Target sequence, ferritin: MTVEEIFSTLTNHMLEGIMMHEQFISYYDFLGLCGYSKDHEKHFNEEAASYRRIYHYYITTYNKLLPQSKFPQPNVIPSSWLQYTRQEVDMKTKQNAVEQGLDKWVKWERSTYDLYQQLYAELISLDKFYDAEEIKCLIYDVKLELADAEQFQLNKISMNYDMTDIIH

Starting sequence of the 71-residue minibinder: MDFIDSLPISDRFFYRLAMRAKHDGFTPHFEGLTEEQEAQLDYLRERADEDDREFRENYGDEAADEYFFGR

Folding the sequences together gives this model.
Amino acid sequence: MTVEEIFSTLTNHMLEGIMMHEQFISYYDFLGLCGYSKDHEKHFNEEAASYRRIYHYYITTYNKLLPQSKFPQPNVIPSSWLQYTRQEVDMKTKQNAVEQGLDKWVKWERSTYDLYQQLYAELISLDKFYDAEEIKCLIYDVKLELADAEQFQLNKISMNYDMTDIIH
Amino acid sequence: MDFIDSLPISDRFFYRLAMRAKHDGFTPHFEGLTEEQEAQLDYLRERADEDDREFRENYGDEAADEYFFGR
């Protein structure tokens, strides 16, 4: 890959993640889980800040713009939800939706971690050590986010197996 | 109802991204959009800047940061 292709891949992936967080804001708002929704708003803002930092780094280092971005089109909200009002979502459906949402988030963070390590290795192979340092900072952040997402997922699985008293 | 809540999710994405920029600043340009879609994104950029400025004038920077960014 060229340096331009690496940074285009990186920034398009970041935009996909930012859109995914926007979809999760709506997802958890619909379920009435404002704590989860606010967490994704925080993640949106953090990823948006990282996106701007990376794009500005590229412009200032290479004195040119990246190609136009791909419009992000993740799909975390099931189309079947168009059939429901918020009042029609029972507790079983809500619990299943939380499990599915956490699974999608964990899978995204894991795919992000794997991708950033690949792009880091590509930049090292091109002798672009300063460029690689910019991705290394992202790898540290994603590793922490992935660990947190996996812990949330494990906590929910444990609660689901032992949930009789928590329904109240 | 807040303006952002009236938007489709893809428009919310761009409005919130533009709100974070604060300076008509760095927002992405996307390939493959129609002229109508480009005009909608330009409108959302301008609206986000106006809404941030108006809120800060009326309620101050601390309140605006809490309202728009959850701080």
């Amino acid at each position: 890959m060229t340096v331009e292709e690496i940074f285009s891949t990186l920034t398009n992936h970041m935009l996909e993640g930012i859109m995914m967080h926007e979809q999760f804001i709506s997802y958890y708002d619909f379920l009435g889980l404002c704590g989860y929704s606010k967490d994704h708003e925080k993640h949106f803002n953090e990823e948006a800040a990282s996106y701007r930092r990376i794009y500005h780094y590229y412009i200032t280092t290479y004195n040119k713009l990246l190609p136009q971005s791909k419009f992000p089109q993740p799909n975390v909200i099931p189309s079947s939800w168009l059939q429901y009002t918020r009042q029609e979502v029972d507790m079983k459906t809500k619990q299943n939706a939380v499990e599915q949402g956490l699974d999608k988030w964990v899978k995204w963070e894991r795919s992000t971690y794997d991708l950033y390590q690949q792009l880091y290795a590509e930049l090292i192979s091109l002798d672009k050590f300063y460029d690689a340092e910019e991705i290394k900072c992202l790898i540290y952040d994603v590793k922490l986010e992935l660990a947190d997402a996996e812990q949330f997922q494990l906590n929910k699985i444990s609660m689901n197996y032992d949930m009789t008293d928590i329904i109240h | 109802m807040d303006f952002i809540d009236s938007l489709p999710i893809s428009d919310r994405f761009f409005y919130r991204l533009a709100m974070r920029a604060k300076h008509d600043g760095f927002t992405p340009h996307f390939e493959g959009l129609t002229e109508e879609q480009e005009a909608q994104l330009d409108y959302l950029r301008e609206r986000a800047d106006e809404d941030d400025r108006e809120f800060r004038e009326n309620y101050g920077d601390e309140a605006a940061d809490e309202y728009f960014f959850g701080r």

The site on ferritin comprised a helical surface and an adjoining loop. From the binder's first helix, Phe13 rested against target Ile18, Met19, Glu22 and Pro72, while Arg16 formed salt bridges with target Glu22 and Glu41. The binder loop that followed placed Phe26 against target Tyr51 and Tyr55, then ran alongside target Ser69 to Pro72.

All structures and effects on binding described here were computed, and none was tested experimentally. Each mutant was compared with the parent sequence, meaning the best design up to that point.

## Mutant 1

As for F13L, A21G and F30Y together, the binder was predicted to bind far worse. No reliable complex emerged, so the new contacts were unknown. Leucine may have underfilled the largely nonpolar patch occupied by binder Phe13, glycine may have loosened the first helix, and the tyrosine hydroxyl may have fitted poorly against the target loop. These effects could not be separated, and the edits were discarded.

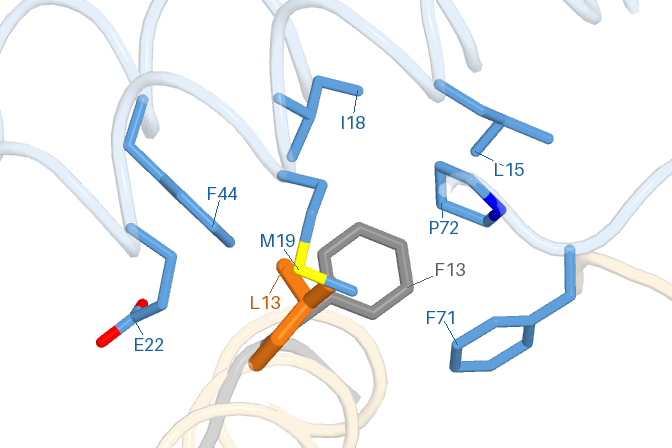
F13L overlaid on the parent pose near target Ile18, Met19, Glu22 and Pro72, with the old side chain in gray, the new one in orange and target residues in blue. The close-ups each come from a single predicted structure, whose polar contacts are dashed; the text counts only contacts that most of the models share.

## Mutant 2

The mutant carrying F13W, R16K and H29Q was expected to associate far less readily than the parent sequence, and could not be placed on ferritin with confidence. Tryptophan may have been too bulky for the space around binder Phe13, and lysine may have spanned target Glu22 and Glu41 less well than arginine. Binder His29 had bonded to target Ser69 through its backbone, which glutamine could in principle also do. None of the edits was kept.

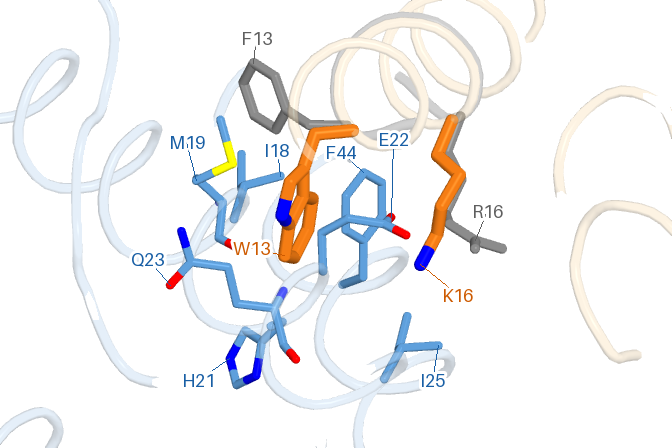
F13W and R16K overlaid on the parent pose, with target Ile18, Met19, Glu22 and Phe44.

## Mutant 3

Predicted binding after F26R was far worse than that of the parent sequence, with no dependable bound arrangement. Binder Phe26 had lain against target Tyr51 and Tyr55, and a flexible, charged side chain probably could not replace that packing between aromatic rings. Because the edit was made alone, the loss could be assigned to this position. Phenylalanine was retained.

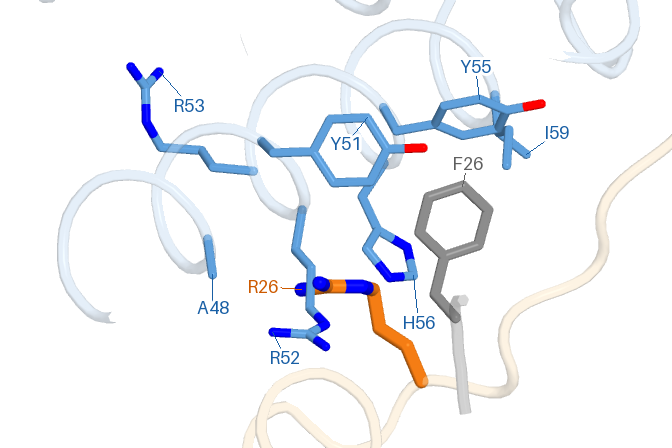
F26R superimposed on the parent pose beside target Tyr51, Arg52 and Tyr55.

## Mutant 4

For S10P, F30Q and F68V, the computed consequence was a large loss in complex formation, leaving the binding geometry unresolved. Binder Ser10 and Phe30 had both touched target Phe71, whereas binder Phe68 had no lasting target contact. Glutamine removed an aromatic ring from beside the target loop, and proline may have disturbed the first helix, but neither cause was isolated. The parent sequence stood.

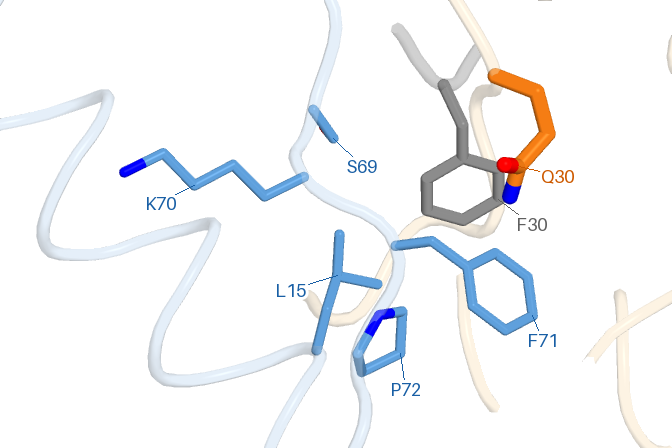
F30Q superimposed on the parent pose, with target Leu15 and Ser69 to Pro72.

## Mutant 5

Modeling suggested that, upon E31Q, the binder roughly retained its affinity. Like glutamate, glutamine lay against target Lys70 and made a backbone-to-backbone hydrogen bond with target Ser69. The negative charge therefore appeared dispensable, despite the neighboring lysine. The edit was not carried forward.

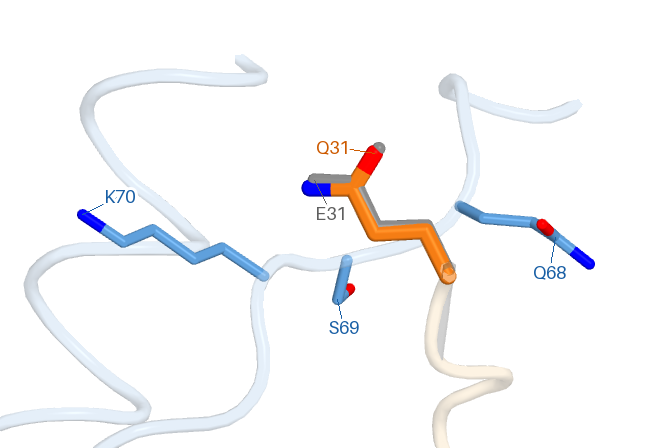
E31Q alongside target Gln68, Ser69 and Lys70.

## Mutant 6

The predicted affinity conferred by R20K about equaled that of the parent sequence. Binder Arg20, in the first helix, had sat near the like charge of target Arg52. Lysine instead touched target Ala48, against which binder Leu17 also settled. Any relief of repulsion apparently brought no net benefit, and the parent sequence was unchanged.

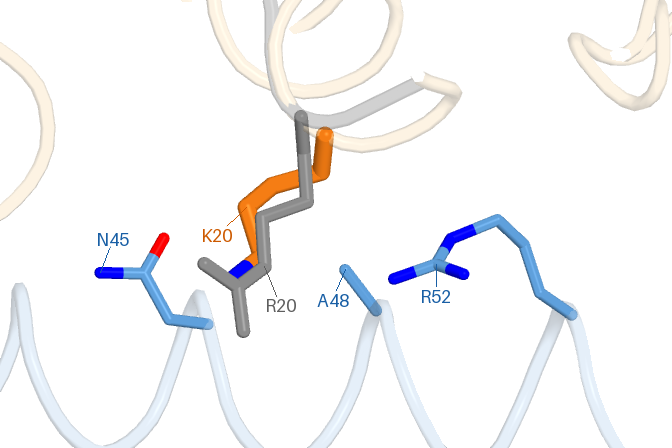
R20K near target Asn45, Ala48 and Arg52.

## Mutant 7

With R16F, F26Y and F30Y, the binder ended up with far worse predicted binding and no well-defined position on the target. Phenylalanine could not reproduce the salt bridges from binder Arg16 to target Glu22 and Glu41, a plausible cause of the loss. The tyrosines also added polar hydroxyls to two interface rings and may have contributed. All three edits were dropped.

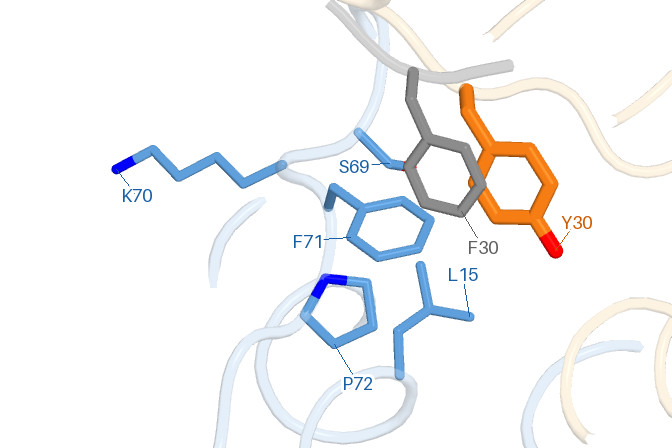
F30Y overlaid on the parent pose near target Leu15, Phe71 and Pro72.

## Mutant 8

The mutant combining F14A, L17F and E35P was predicted to associate more readily than the parent sequence. In the first helix, binder Leu17 had only grazed the target, whereas Phe17 nestled against target Leu15, Ile18, Ala48 and Tyr51. Binder positions 14 and 35 had no persistent target contact before or after.

Nearby contacts shifted as well: binder Phe13 reached target Phe44, binder Phe30 replaced Pro28 against target Leu15, and binder His29 lost its backbone bond to target Ser69. Fuller coverage of a hydrophobic patch by the new ring was the likeliest explanation, although L17F was never tested alone. All three edits entered the parent sequence.

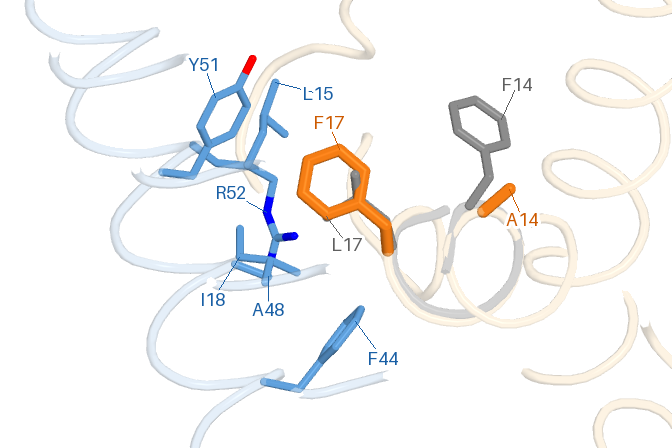
L17F and F14A with target Leu15, Ile18, Ala48 and Tyr51.

## Mutant 9

After L41I, modeled binding was worse than that of the new parent sequence. Both side chains reached target Phe71 from the binder's second helix. However, binder Phe26 lost contact with target Arg52, binder Phe30 left target Leu15, and binder Arg20 approached the positive charge of target Arg52. Isoleucine branches closer to the backbone and may have displaced the surrounding packing. Leucine was kept.

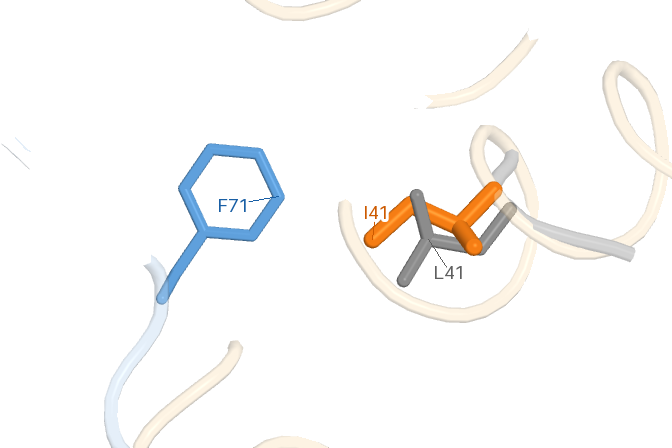
L41I beside target Phe71.

## Mutant 10

The expected effect of H23Y on complex formation was a large loss. Binder His23, in the first helix, had made no stable contact, while tyrosine leaned on target Arg52. Binder Phe26 lost that same arginine, and binder Phe30 lost target Leu15, although other contacts formed. The larger ring may have competed with existing packing, but these changes did not readily explain the size of the loss. The edit was discarded.

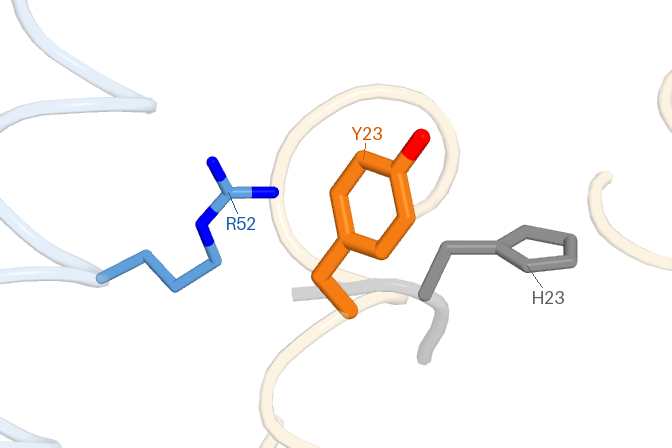
H23Y next to target Arg52.

## Mutant 11

Upon Q40R, the binder lost affinity according to the modeling. Neither residue at this position in the second helix engaged the target steadily. Binder Phe26 and Phe30 again parted from target Arg52 and Leu15, respectively, while binder Ile9 and Phe17 gained contacts. The effect was presumably indirect, with no clear cause among the contacts. Glutamine was retained.

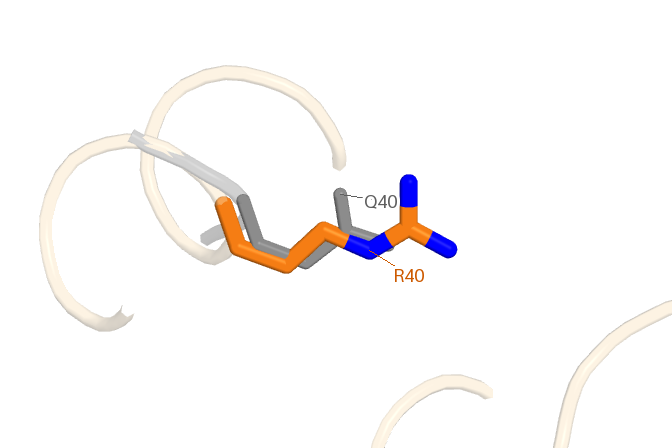
Q40R, with no target residue near enough to be shown.

## Mutant 12

The computed affinity with S10Q, E31S and E62D trailed that of the parent sequence. Binder Gln10 stayed on target Phe71 and added contact with target Pro74 and a hydrogen bond to target Gln73. Binder Ser31 preserved the backbone bond to target Ser69 but no longer lay against target Gln68 and Lys70. Binder position 62 remained unengaged. The packing lost with the short serine may have outweighed the new contacts, and the edits were not adopted.

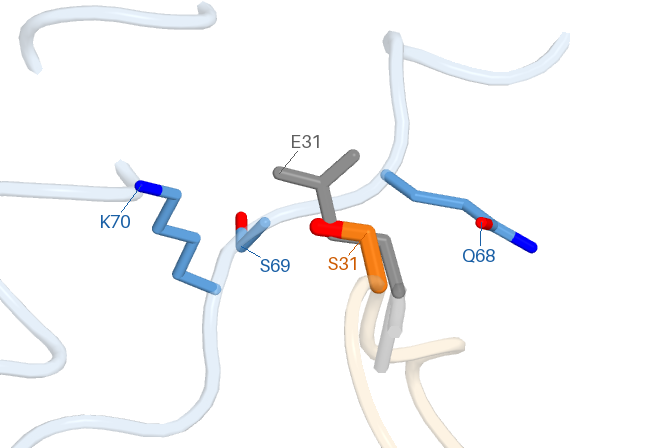
E31S beside target Gln68, Ser69 and Lys70.

## Mutant 13

As for S10A, the binder was predicted to bind about as well as before. Alanine met target Phe71 just as serine had, suggesting that the hydroxyl contributed little against this aromatic ring. The parent sequence kept serine.

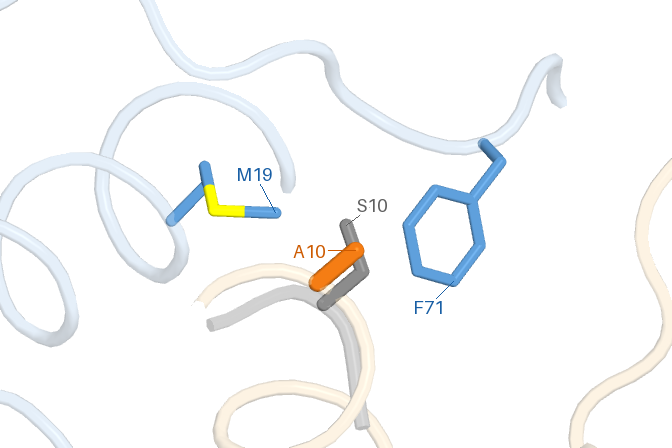
S10A near target Met19 and Phe71.

## Mutant 14

The mutant bearing S6T, S10Q and E31S was expected to associate less readily than the parent sequence. Binder loop position 6 had no regular target contact with either residue. As in mutant 12, binder Gln10 gained target Gln73 and Pro74, while binder Ser31 lost target Gln68 and Lys70. The repeated outcome implicated the two shared edits without distinguishing between them. Nothing was carried forward.

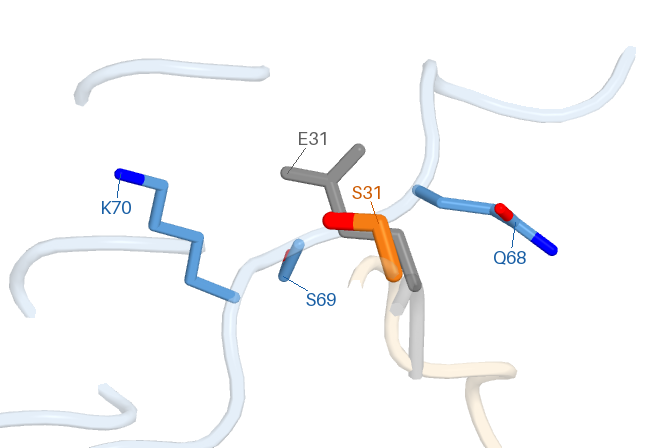
E31S in this mutant, with target Gln68 to Lys70.

## Mutant 15

Following S10A, E31D and F69Y, predicted binding was worse than that of the parent sequence. Binder Asp31 kept target Gln68 and Ser69 but lost target Lys70. In the third helix, binder Tyr69 retained a backbone hydrogen bond to target Asn45 but stopped packing against it, and binder Phe30 left target Leu15. Since S10A alone had been neutral, the shorter aspartate or the added tyrosine hydroxyl was more likely responsible. The edits were dropped.

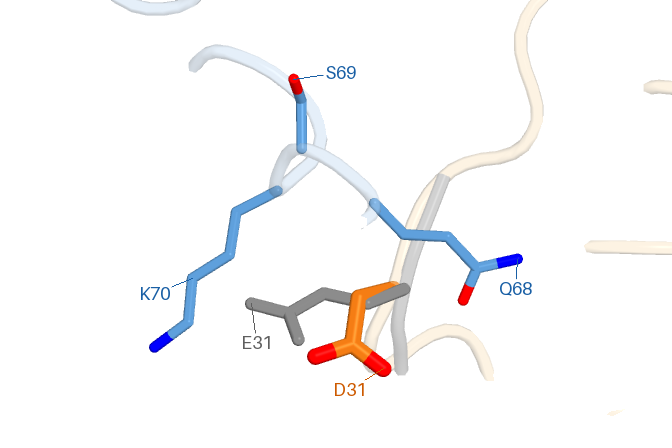
E31D alongside target Gln68, Ser69 and Lys70.

## Mutant 16

For R20K, now made in the parent sequence from mutant 8, the computed consequence was a gain in complex formation. Here binder Arg20 had no consistent partner, whereas lysine rested on target Asn45. Binder Ile9 and Arg16 gained packing with target Pro74 and Glu22, respectively, although losses elsewhere included a salt bridge from binder Asp24 to target Arg52.

The same edit had been neutral in mutant 6, so its value apparently depended on its surroundings, perhaps on binder Phe17 one helical turn away. R20K joined the parent sequence.

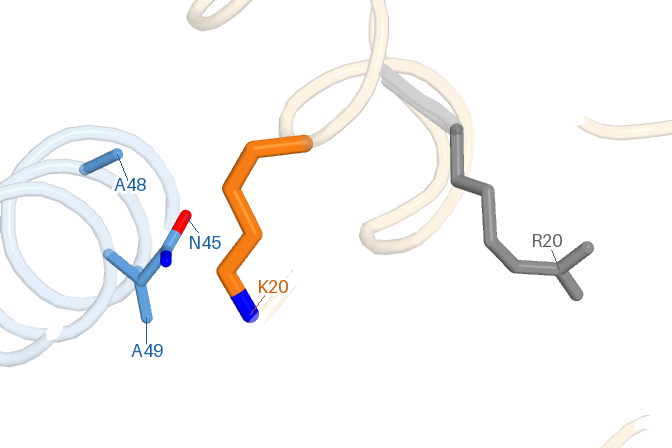
R20K near target Asn45, Ala48 and Ala49, with the previous binder overlaid on the new pose.

## Mutant 17

Modeling indicated that, upon D24W, F30Y and E31P, the binder lost much of its affinity, and no trustworthy complex was obtained. Tryptophan replaced a small acidic residue beside target Arg52, and tyrosine added a hydroxyl to the ring touching target Leu15 and Phe71. Proline restricts the backbone and lacks an amide hydrogen, so it may have broken the pairing with target Ser69. Any of these could have contributed, and none was kept.

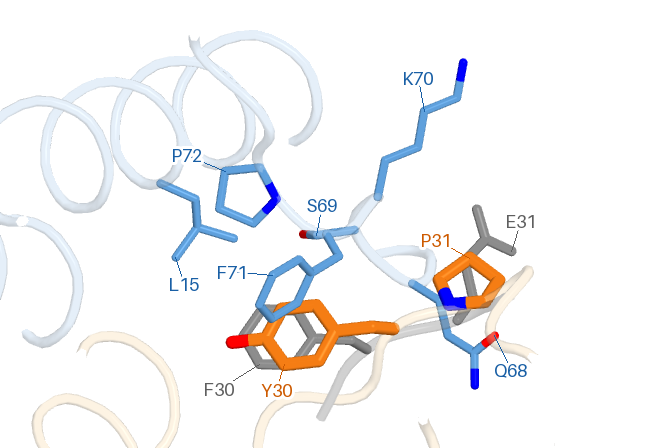
F30Y and E31P overlaid on the parent pose, with target Leu15 and Gln68 to Pro72.

## Final design and interface preferences

Mutant 16 was the best design overall. It carried F14A, L17F, R20K and E35P, and was predicted to bind far better than the starting binder, in a confidently modeled complex.

Final sequence: MDFIDSLPISDRFAYRFAMKAKHDGFTPHFEGLTPEQEAQLDYLRERADEDDREFRENYGDEAADEYFFGR

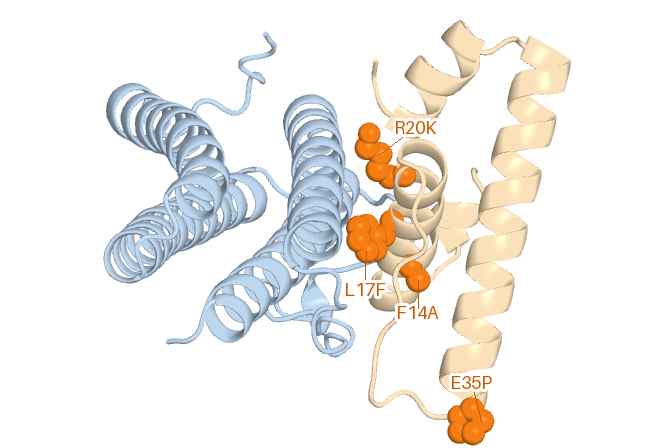
The whole final complex, with ferritin in pale blue, the binder in pale orange and side chains that differ from the start as orange spheres.

The predictions favored phenylalanines at binder positions 13 and 17 over the hydrophobic surface around target Leu15, Ile18 and Phe44, with binder Arg16 pairing with target Glu22 and Glu41. In that setting, lysine was preferred at binder position 20, against target Asn45. The binder loop fared best with Phe26 against target Tyr51, Phe30 against target Leu15 and Phe71, and a residue at position 31 that paired its backbone with target Ser69 and was long enough to reach target Lys70. Beside target Phe71, serine or alanine sufficed at binder position 10, and leucine was preferred to isoleucine at position 41.

Single edits argued against arginine at binder position 26 or 40 and tyrosine at position 23. Evidence for binder positions 13, 16, 17 and 30, and against short residues or proline at position 31, came only from combined edits and was less certain. Overall, the predictions favored filling the hydrophobic patch while leaving the existing aromatic packing, the salt bridges of binder Arg16 and the backbone pairing at binder position 31 intact.